# Designing a nanobody against a TNase-like domain-containing protein

The target is a TNase-like domain-containing protein from Alphaproteobacteria.

Target sequence: MRLFGIDAPEMDHPYGKQAKWAMVKLCKGHLITAEIVDEDAHGRTVARCLLPDGRDLSAELVKQGLALDWPKYSGGKYRGLETEGVRKKLWRAAVRQQGRAELWDKYPTAQQRRDNS

Starting nanobody, numbered sequentially like the target: EVQLVESGGGLVQAGGSLRLSCAASGSTRSVRISRWYRQAPGKQRELVASIFSSGYIDYVDSVKGRFTISRDNAENTLYLQMNSLKPEDTAVYYCWDLYEGDDDEDYWGQGTQVTVSS

This is the structural model for those sequences.
């Protein structure tokens, strides 16, 4: 299951572990309500997930600078919540939205450099 | 080639209503997401409403309760019922479709003008 309308870093990319930790912290001790919105091209359920107080988990990650709005899917819902400079900080997600994920190979992570050596 | 054509725009007094239509032609694929966007003079294009093939519907806060998005899949037509219109609703309205399959297959209409007089 994927969160609606945002683009979060991969676990093996910079900030991926921080994004996962932020999700764990937001959800700890809470029952999460999932509204089914869509199904992605890989057959995964896409859901808008809400905390008991009504906060949108996608919005919370964007506010923390740990995800980008993904306008194709959100319609721009979270764009105004993005932190200053986040598109540079999470550049891999930004270029993925542009259809330019091949640029990841030009700038491998430290883990990928070790694996490719 | 998919073509989207909006109609139903025009001049209306504040408090009035209009129904916009967006007819799609040239596609044999199912629509995944349909949206209405609008662009006022000198402003960026903004989302108005979305309808997903799942039946999920979302609106921007400024139009909730006044606008209704719907889709007739048999006629390949997207609608926007606009009630209680305000001068700030004045804009060119665009329809947008995303078709199932490759994420690169989205299409825009050419736009229809809506003008709300005070």
């Amino acid at each position: 299951m994927r969160l609606f309308g945002i683009d979060a870093p991969e676990m093996d990319h910079p900030y991926g572990k921080q994004a996962k930790w932020a999700m764990v912290k937001l959800c700890k001790g809470h029952l999460i309500t999932a509204e089914i919105v869509d199904e992605d091209a890989h057959g995964r359920t896409v859901a808008r997930c809400l905390l008991p107080d009504g906060r949108d988990l996608s919005a919370e990650l964007v506010k923390q600078g740990l995800a980008l709005d993904w306008p194709k899917y959100s319609g721009g819902k979270y764009r105004g919540l993005e932190t200053e400079g986040v598109r540079k900080k999470l550049w891999r997600a930004a270029v993925r939205q542009q259809g330019r994920a091949e640029l990841w190979d030009k700038y491998p992570t430290a883990q990928q450099r070790r694996d490719n050596s | 080639e998919v073509q989207l054509v909006e109609s139903g725009g025009g001049l209306v007094q504040a408090g009035g209503s209009l129904r916009l239509s967006c007819a799609a032609s040239g596609s044999t694929r199912s629509v995944r997401i349909s949206r209405w966007y609008r662009q006022a003079p000198g402003k960026q294009r903004e989302l108005v409403a979305s309808i997903f093939s799942s039946g999920y519907i979302d609106y921007v806060d400024s139009v909730k309760g006044r606008f209704t998005i719907s889709r007739d899949n048999a006629e390949n037509t997207l609608y926007l019922q606009m009630n209680s219109l305000k001068p700030e609703d004045t804009a060119v309205y665009y329809c947008w479709d995303l078709y199932e399959g490759d994420d690169d297959e989205d299409y825009w209409g050419q736009g229809t003008q809506v003008t709300v007089s005070s």

All structures and binding effects described here come from computation and have yet to be checked by experiment.

1. The mutant with S54G in CDR2 and L98I in CDR3 is a poorer predicted binder than the starting nanobody. Binder S54 hydrogen-bonds to the backbone of target V37, whereas glycine has no hydroxyl and makes no lasting contact. Binder L98 rests against target K72, which isoleucine, branching closer to the backbone, only grazes. Either loss could explain the decline, and both mutations are dropped.

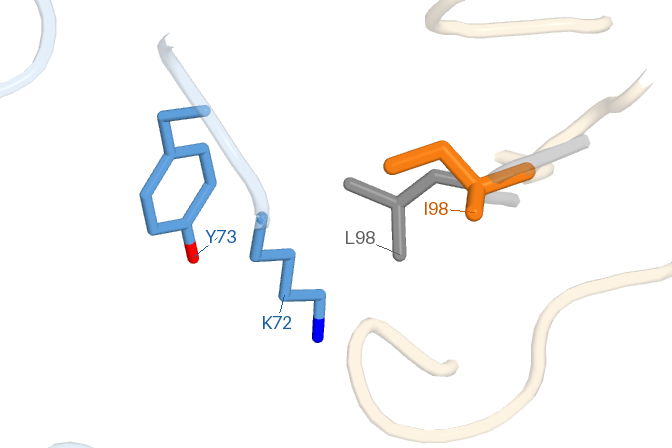
L98I near target K72 and Y73, with the old side chain in gray, the new one in orange and target residues in blue. Dashes in these pictures mark polar contacts in a single prediction; the description keeps to bonds found in a majority of the models.

2. Combining R35G in CDR1 with S54G and L98M is predicted to impair binding severely. In the starting design, binder R35 hydrogen-bonds to the backbone of target K72 and Y73 and lies against G75. Arginine's guanidinium group is well suited to backbone carbonyls, and glycine offers nothing in its place. The mutant cannot be placed reliably on the target, but the changes at binder positions 54 and 98 may share the blame.

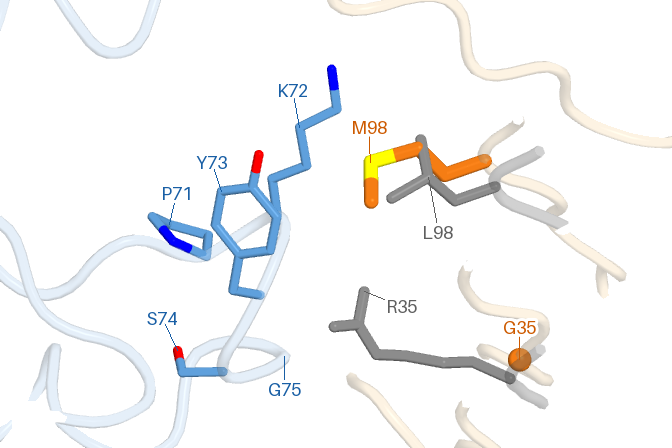
R35G and L98M beside the target segment from P71 to G75.

3. The CDR2 pair S54K and Y56L is disfavored by the calculation. Lysine lies along target I36, V37 and D38 but gives up the serine's hydrogen bond to the V37 backbone. Leucine keeps the tyrosine's contact with V37 and also touches target R48. Elsewhere, binder D58 gains a salt bridge to R48, binder I33 and L98 meet target Y73, and binder F52 leaves target D38. The added contacts apparently fail to make up for what is lost, and the starting nanobody remains the best design so far.

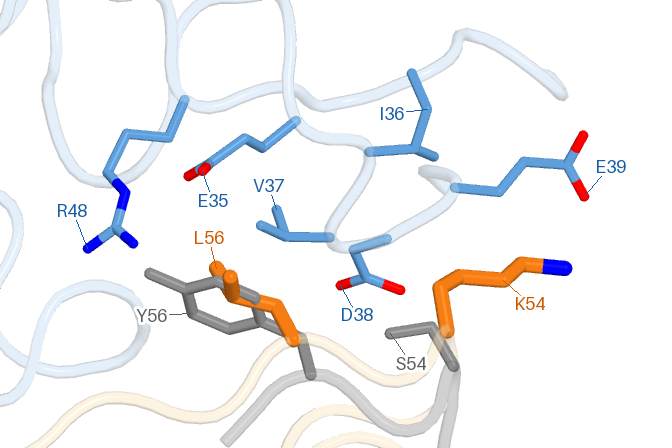
Y56L and S54K near target I36, V37, D38 and R48.

4. R32K in CDR1 together with E100R in CDR3 is predicted to improve binding. Lysine preserves the salt bridge from binder position 32 to target D38, though not the arginine's hydrogen bond to the E39 backbone. Neither residue at binder position 100 holds a stable contact here, but replacing a negative charge with a positive one may suit the acidic target stretch of D38, E39 and D40. Binder I33 and L98 now touch target Y73, and binder D104 takes over from D103 in bonding to target K72 through its backbone. Both mutations are carried forward, with their separate contributions unknown.

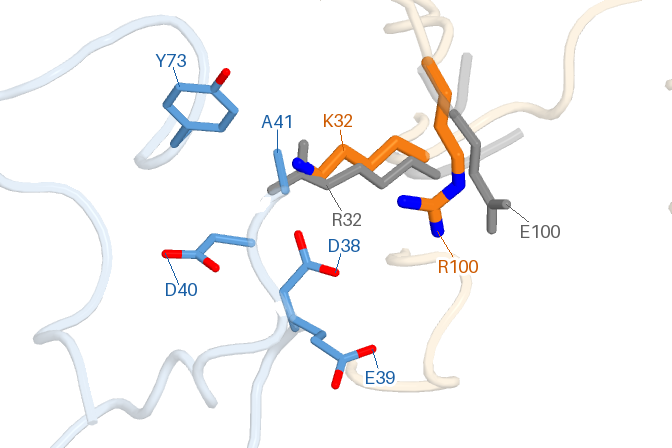
R32K and E100R with target D38, E39, D40, A41 and Y73.

5. T28D in CDR1 leaves predicted binding essentially unchanged from the best design so far. Neither threonine nor aspartate engages the target from this position, so the added charge has no evident partner. The mutation is not kept.

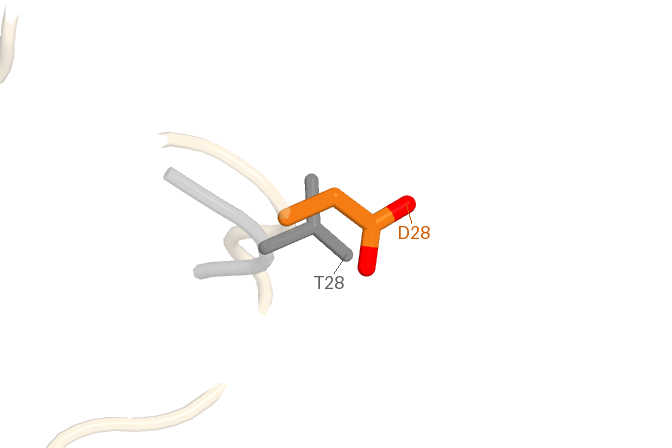
T28D, with no target residue near enough to be shown.

6. The single mutation L98F is inferior by the score. Leucine touches both K72 and Y73 of the target, while phenylalanine retains only K72. Binder I33 also loses Y73, and binder D104 loses its hydrogen bonds to K72 and Y73. The larger, rigid ring probably fits this spot less well and unsettles its neighbors, so leucine stays.

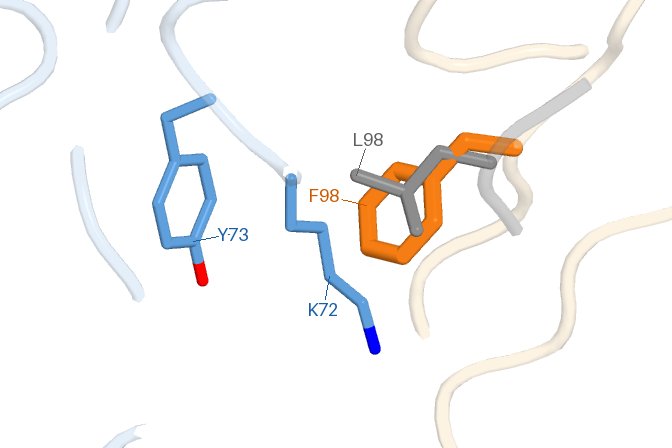
L98F beside target K72 and Y73.

7. A mutant carrying S30P and I33T in CDR1 and F52Y in CDR2 is a better predicted binder. Tyrosine keeps the ring contacts with target F4 and V37 and gives up the one with D38, while its hydroxyl allows a hydrogen bond to the backbone of target Y73. Binder position 30 stays clear of the target, and T33 loses the isoleucine's contact with Y73. Nearby, binder S53 gains a hydrogen bond to target D38, and binder S54 settles against V37 and bonds to the I36 backbone. The richer CDR2 bonding is a plausible cause, although no one mutation can be credited. All three enter the best design so far.

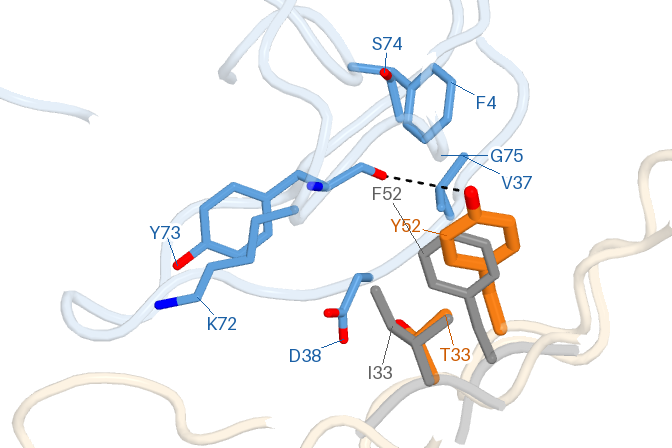
F52Y and I33T with target F4, V37, D38 and K72 through G75.

8. The combination S54L, L98Y and R100K is strongly disfavored by the calculation. Leucine at binder position 54 merely touches target D38, abandoning the serine's hydrogen bonds to the backbone of I36 and V37. Tyrosine at 98 loses target Y73, as phenylalanine did. In the best design so far, binder R100 has come to form a salt bridge with target D38 and a hydrogen bond to the E39 backbone, but lysine only contacts A41. Binder D104 trades its hydrogen bonds for a salt bridge to target K72, which seems too little to offset these losses.

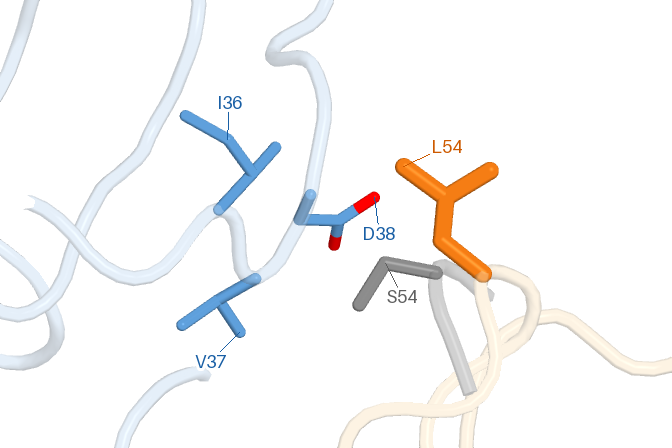
S54L next to target I36, V37 and D38.

9. R35F with D104P yields a much poorer predicted binder. No dependable complex emerges, so any explanation rests on the original contacts. The phenylalanine side chain cannot donate the hydrogen bonds that binder R35 makes to the backbone of target K72 and Y73. Proline lacks both the backbone NH and the carboxylate of binder D104, which bonds to those same residues. Both mutations thus probably weaken the hold on one target segment.

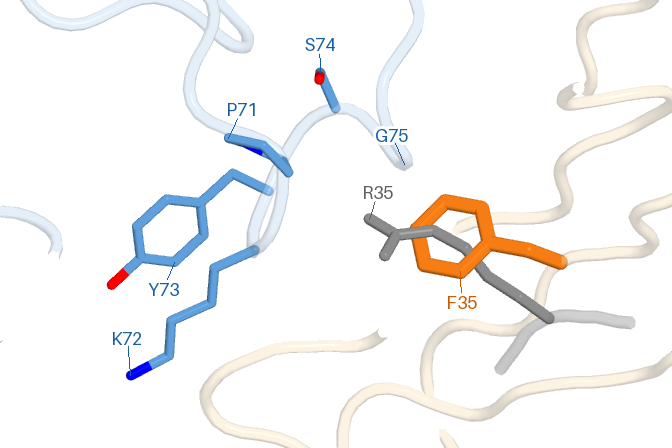
R35F beside target P71, K72, Y73, S74 and G75.

10. Y52R and S54T together are predicted to impair binding greatly, and the nanobody's position becomes uncertain. Binder Y52 lays its ring against target F4 and V37, a hydrophobic patch that a flexible, charged arginine would be expected to cover poorly. Threonine retains the hydroxyl of binder S54, but its extra methyl may crowd the close approach to the backbone of target I36 and V37.

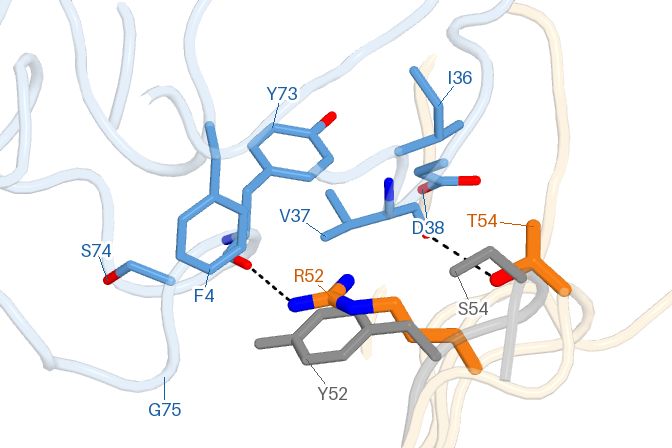
Y52R and S54T with target F4, I36 through D38 and Y73 through G75.

11. The mutant Y52D, S53D and D103E is far inferior by the score and has no well-defined binding mode. Aspartate at binder position 52 replaces the ring with a charge beside hydrophobic target F4 and V37. At 53, it puts a carboxylate where serine hydrogen-bonds to target D38, inviting repulsion. Binder D103 only brushes target K72, so its conservative replacement is the least likely cause.

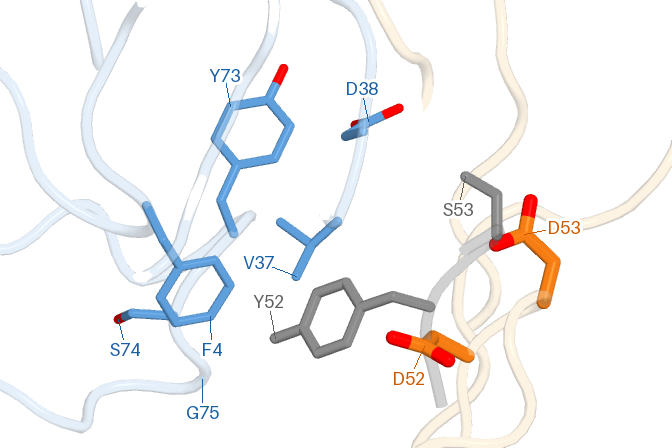
Y52D and S53D near target F4, V37, D38 and Y73.

12. The calculation strongly disfavors R35K paired with Y52F and finds no convincing placement for the mutant. Lysine keeps the charge of binder R35 but lacks the broad, planar group that can bond to the backbone of target K72 and Y73 at once. Phenylalanine removes the hydroxyl with which binder Y52 can reach the Y73 backbone. Because the earlier designs form plausible complexes with F52, suspicion falls mainly on R35K or on the combination.

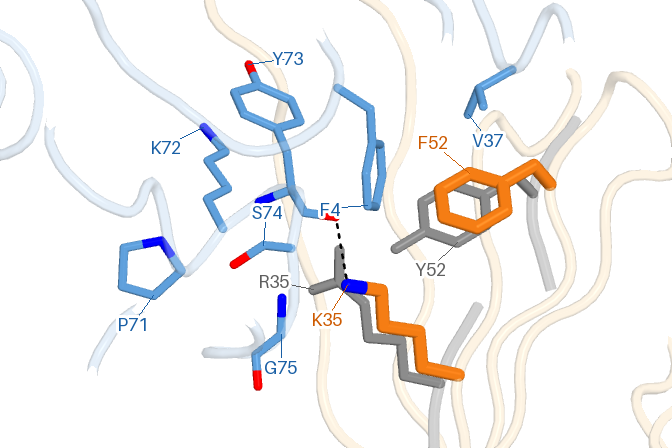
R35K and Y52F with target F4, V37 and P71 through G75.

13. Predicted binding is heavily impaired by K32A, R35H and Y56L, again without a trustworthy complex. Alanine cannot make the salt bridge from binder K32 to target D38, and histidine is probably too short to reproduce the backbone bonds of binder R35. Leucine replaces the binder ring that lies against target V37. Mutant 3 still has a defined interface with L56, so that change alone is unlikely to account for the collapse.

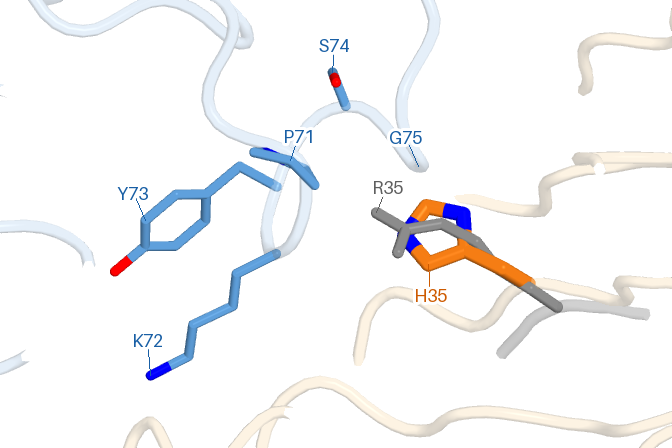
R35H beside the target segment from P71 to G75.

14. With R35G, Y52F and D58R, the nanobody is a far poorer predicted binder whose orientation is unresolved. The first two mutations remove side-chain groups that bond to the target backbone at K72 and Y73. The third reverses the charge of binder D58, which forms a salt bridge with target K77, and would bring two positive groups together. Any of these could contribute.

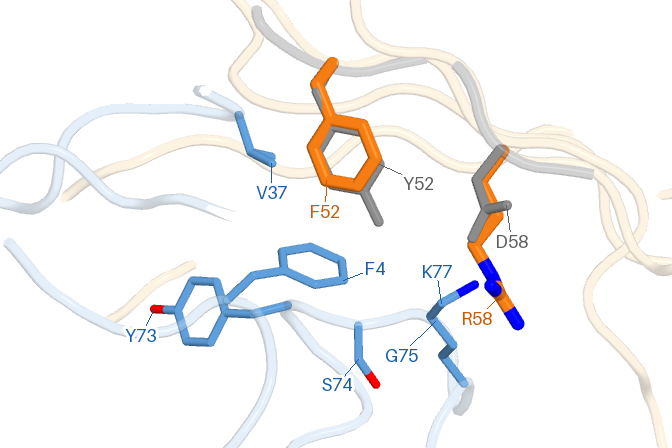
Y52F and D58R near target F4, V37, Y73 and K77, with the mutant superimposed on the earlier design's pose.

15. Y52N, D103N and D104P make the design markedly inferior by the score, with no reliable fit to the target. Asparagine can form hydrogen bonds, but it has neither the reach of binder Y52 nor a ring to cover target F4 and V37. Proline again removes the groups through which binder D104 holds target K72 and Y73. Binder D103 has only a marginal contact with K72 to lose.

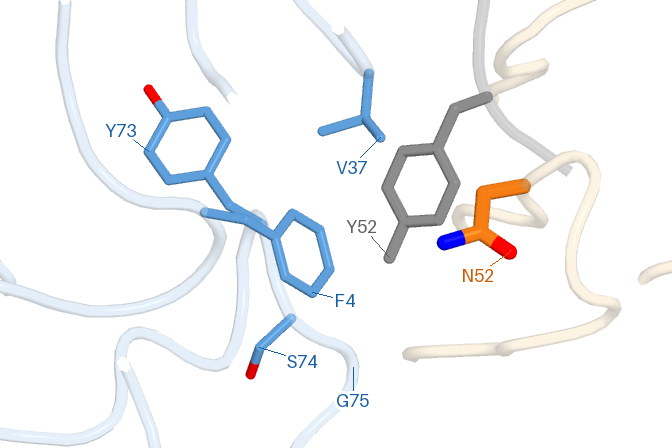
Y52N among target F4, V37, Y73, S74 and G75.

16. The double mutation Y52G and Y56S is predicted to impair binding sharply. Both binder tyrosines lie against target V37, and Y52 also reaches F4 and the Y73 backbone. Glycine and serine would leave much of this surface uncovered, which may be why no credible complex is found. The design from mutant 7 remains the best so far.

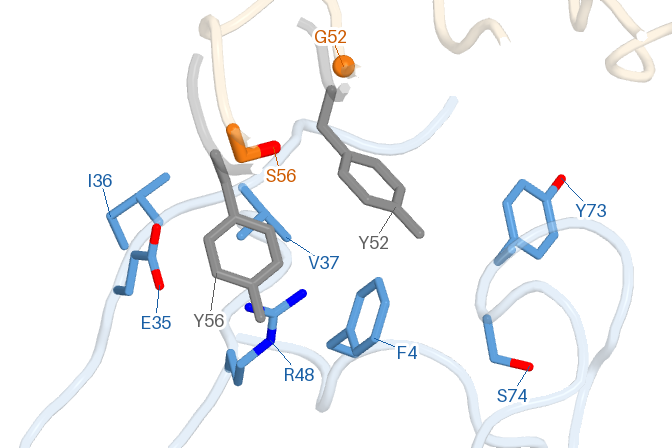
Y52G and Y56S near target F4, I36, V37, R48 and Y73.

17. V31I in CDR1 is favored by the calculation. Neither valine nor isoleucine makes a persistent contact with the target, so direct contacts do not explain the gain. The extra carbon may instead adjust how the loop sits. Binder T33 gains a hydrogen bond to target D38 as binder K32 loses its salt bridge there, while binder S54 and Y56 come against target I36 and R48, respectively. The mutation is kept.

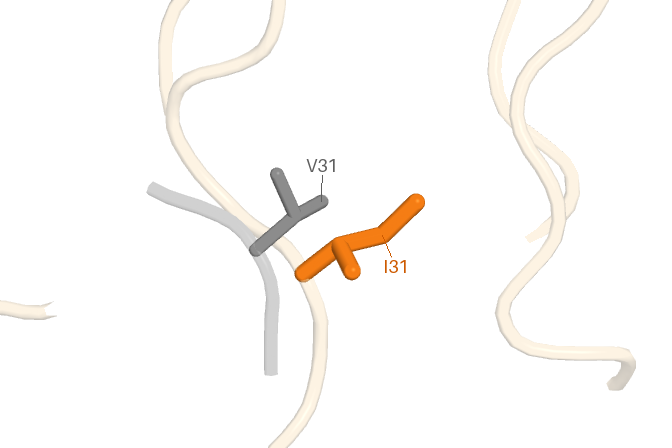
V31I, with no target residue close enough to appear.

The best design overall is mutant 17, which carries S30P, V31I, R32K, I33T, F52Y and E100R. It is a much better predicted binder than the starting nanobody, and its interface is modelled with confidence.

Final sequence: EVQLVESGGGLVQAGGSLRLSCAASGSTRPIKTSRWYRQAPGKQRELVASIYSSGYIDYVDSVKGRFTISRDNAENTLYLQMNSLKPEDTAVYYCWDLYRGDDDEDYWGQGTQVTVSS

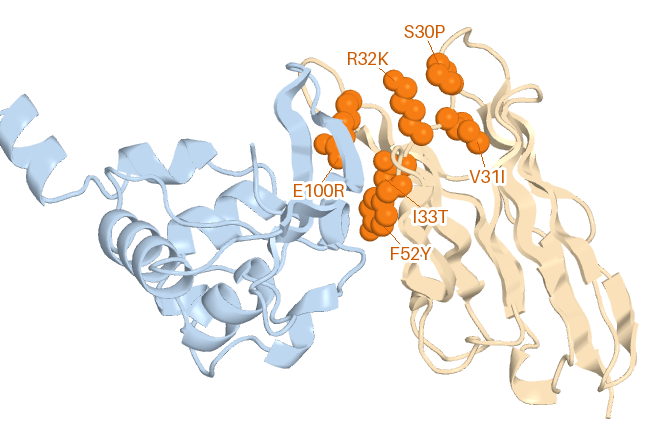
The final complex, with the target in pale blue, the nanobody in pale orange and side chains that differ from the start as orange spheres.

The predictions favor a binder that holds two parts of this target: the strand from I36 to D40, and the segment from P71 to K77. On the strand, they favor a small serine at binder position 54 to bond to the backbone of I36 and V37, and aromatic rings at 52 and 56 around V37. Tyrosine at 52 also covers target F4 and links across to the Y73 backbone. Acidic target D38 is met by the hydroxyls of binder T33 and S53 and by binder R100, which extends along target E39 to A41 and touches Y73. Behind these contacts, isoleucine is preferred to valine at binder position 31.

On the other segment, the predictions favor arginine at binder position 35 to bond to the backbone of target P71, K72 and Y73. Binder L98 supplies aliphatic contact with K72 and Y73, and binder D104 hydrogen-bonds to both. Framework L47 rests against target G75, and binder D58 supplies the negative charge for target K77.

The calculations argue against replacing binder R35 or S54, removing the ring at 52, placing an aromatic residue at 98 or proline at 104, and setting like charges opposite target D38 or K77. Of these, only phenylalanine at 98 is tested alone, so the other cautions are inferences from mutants with several changes.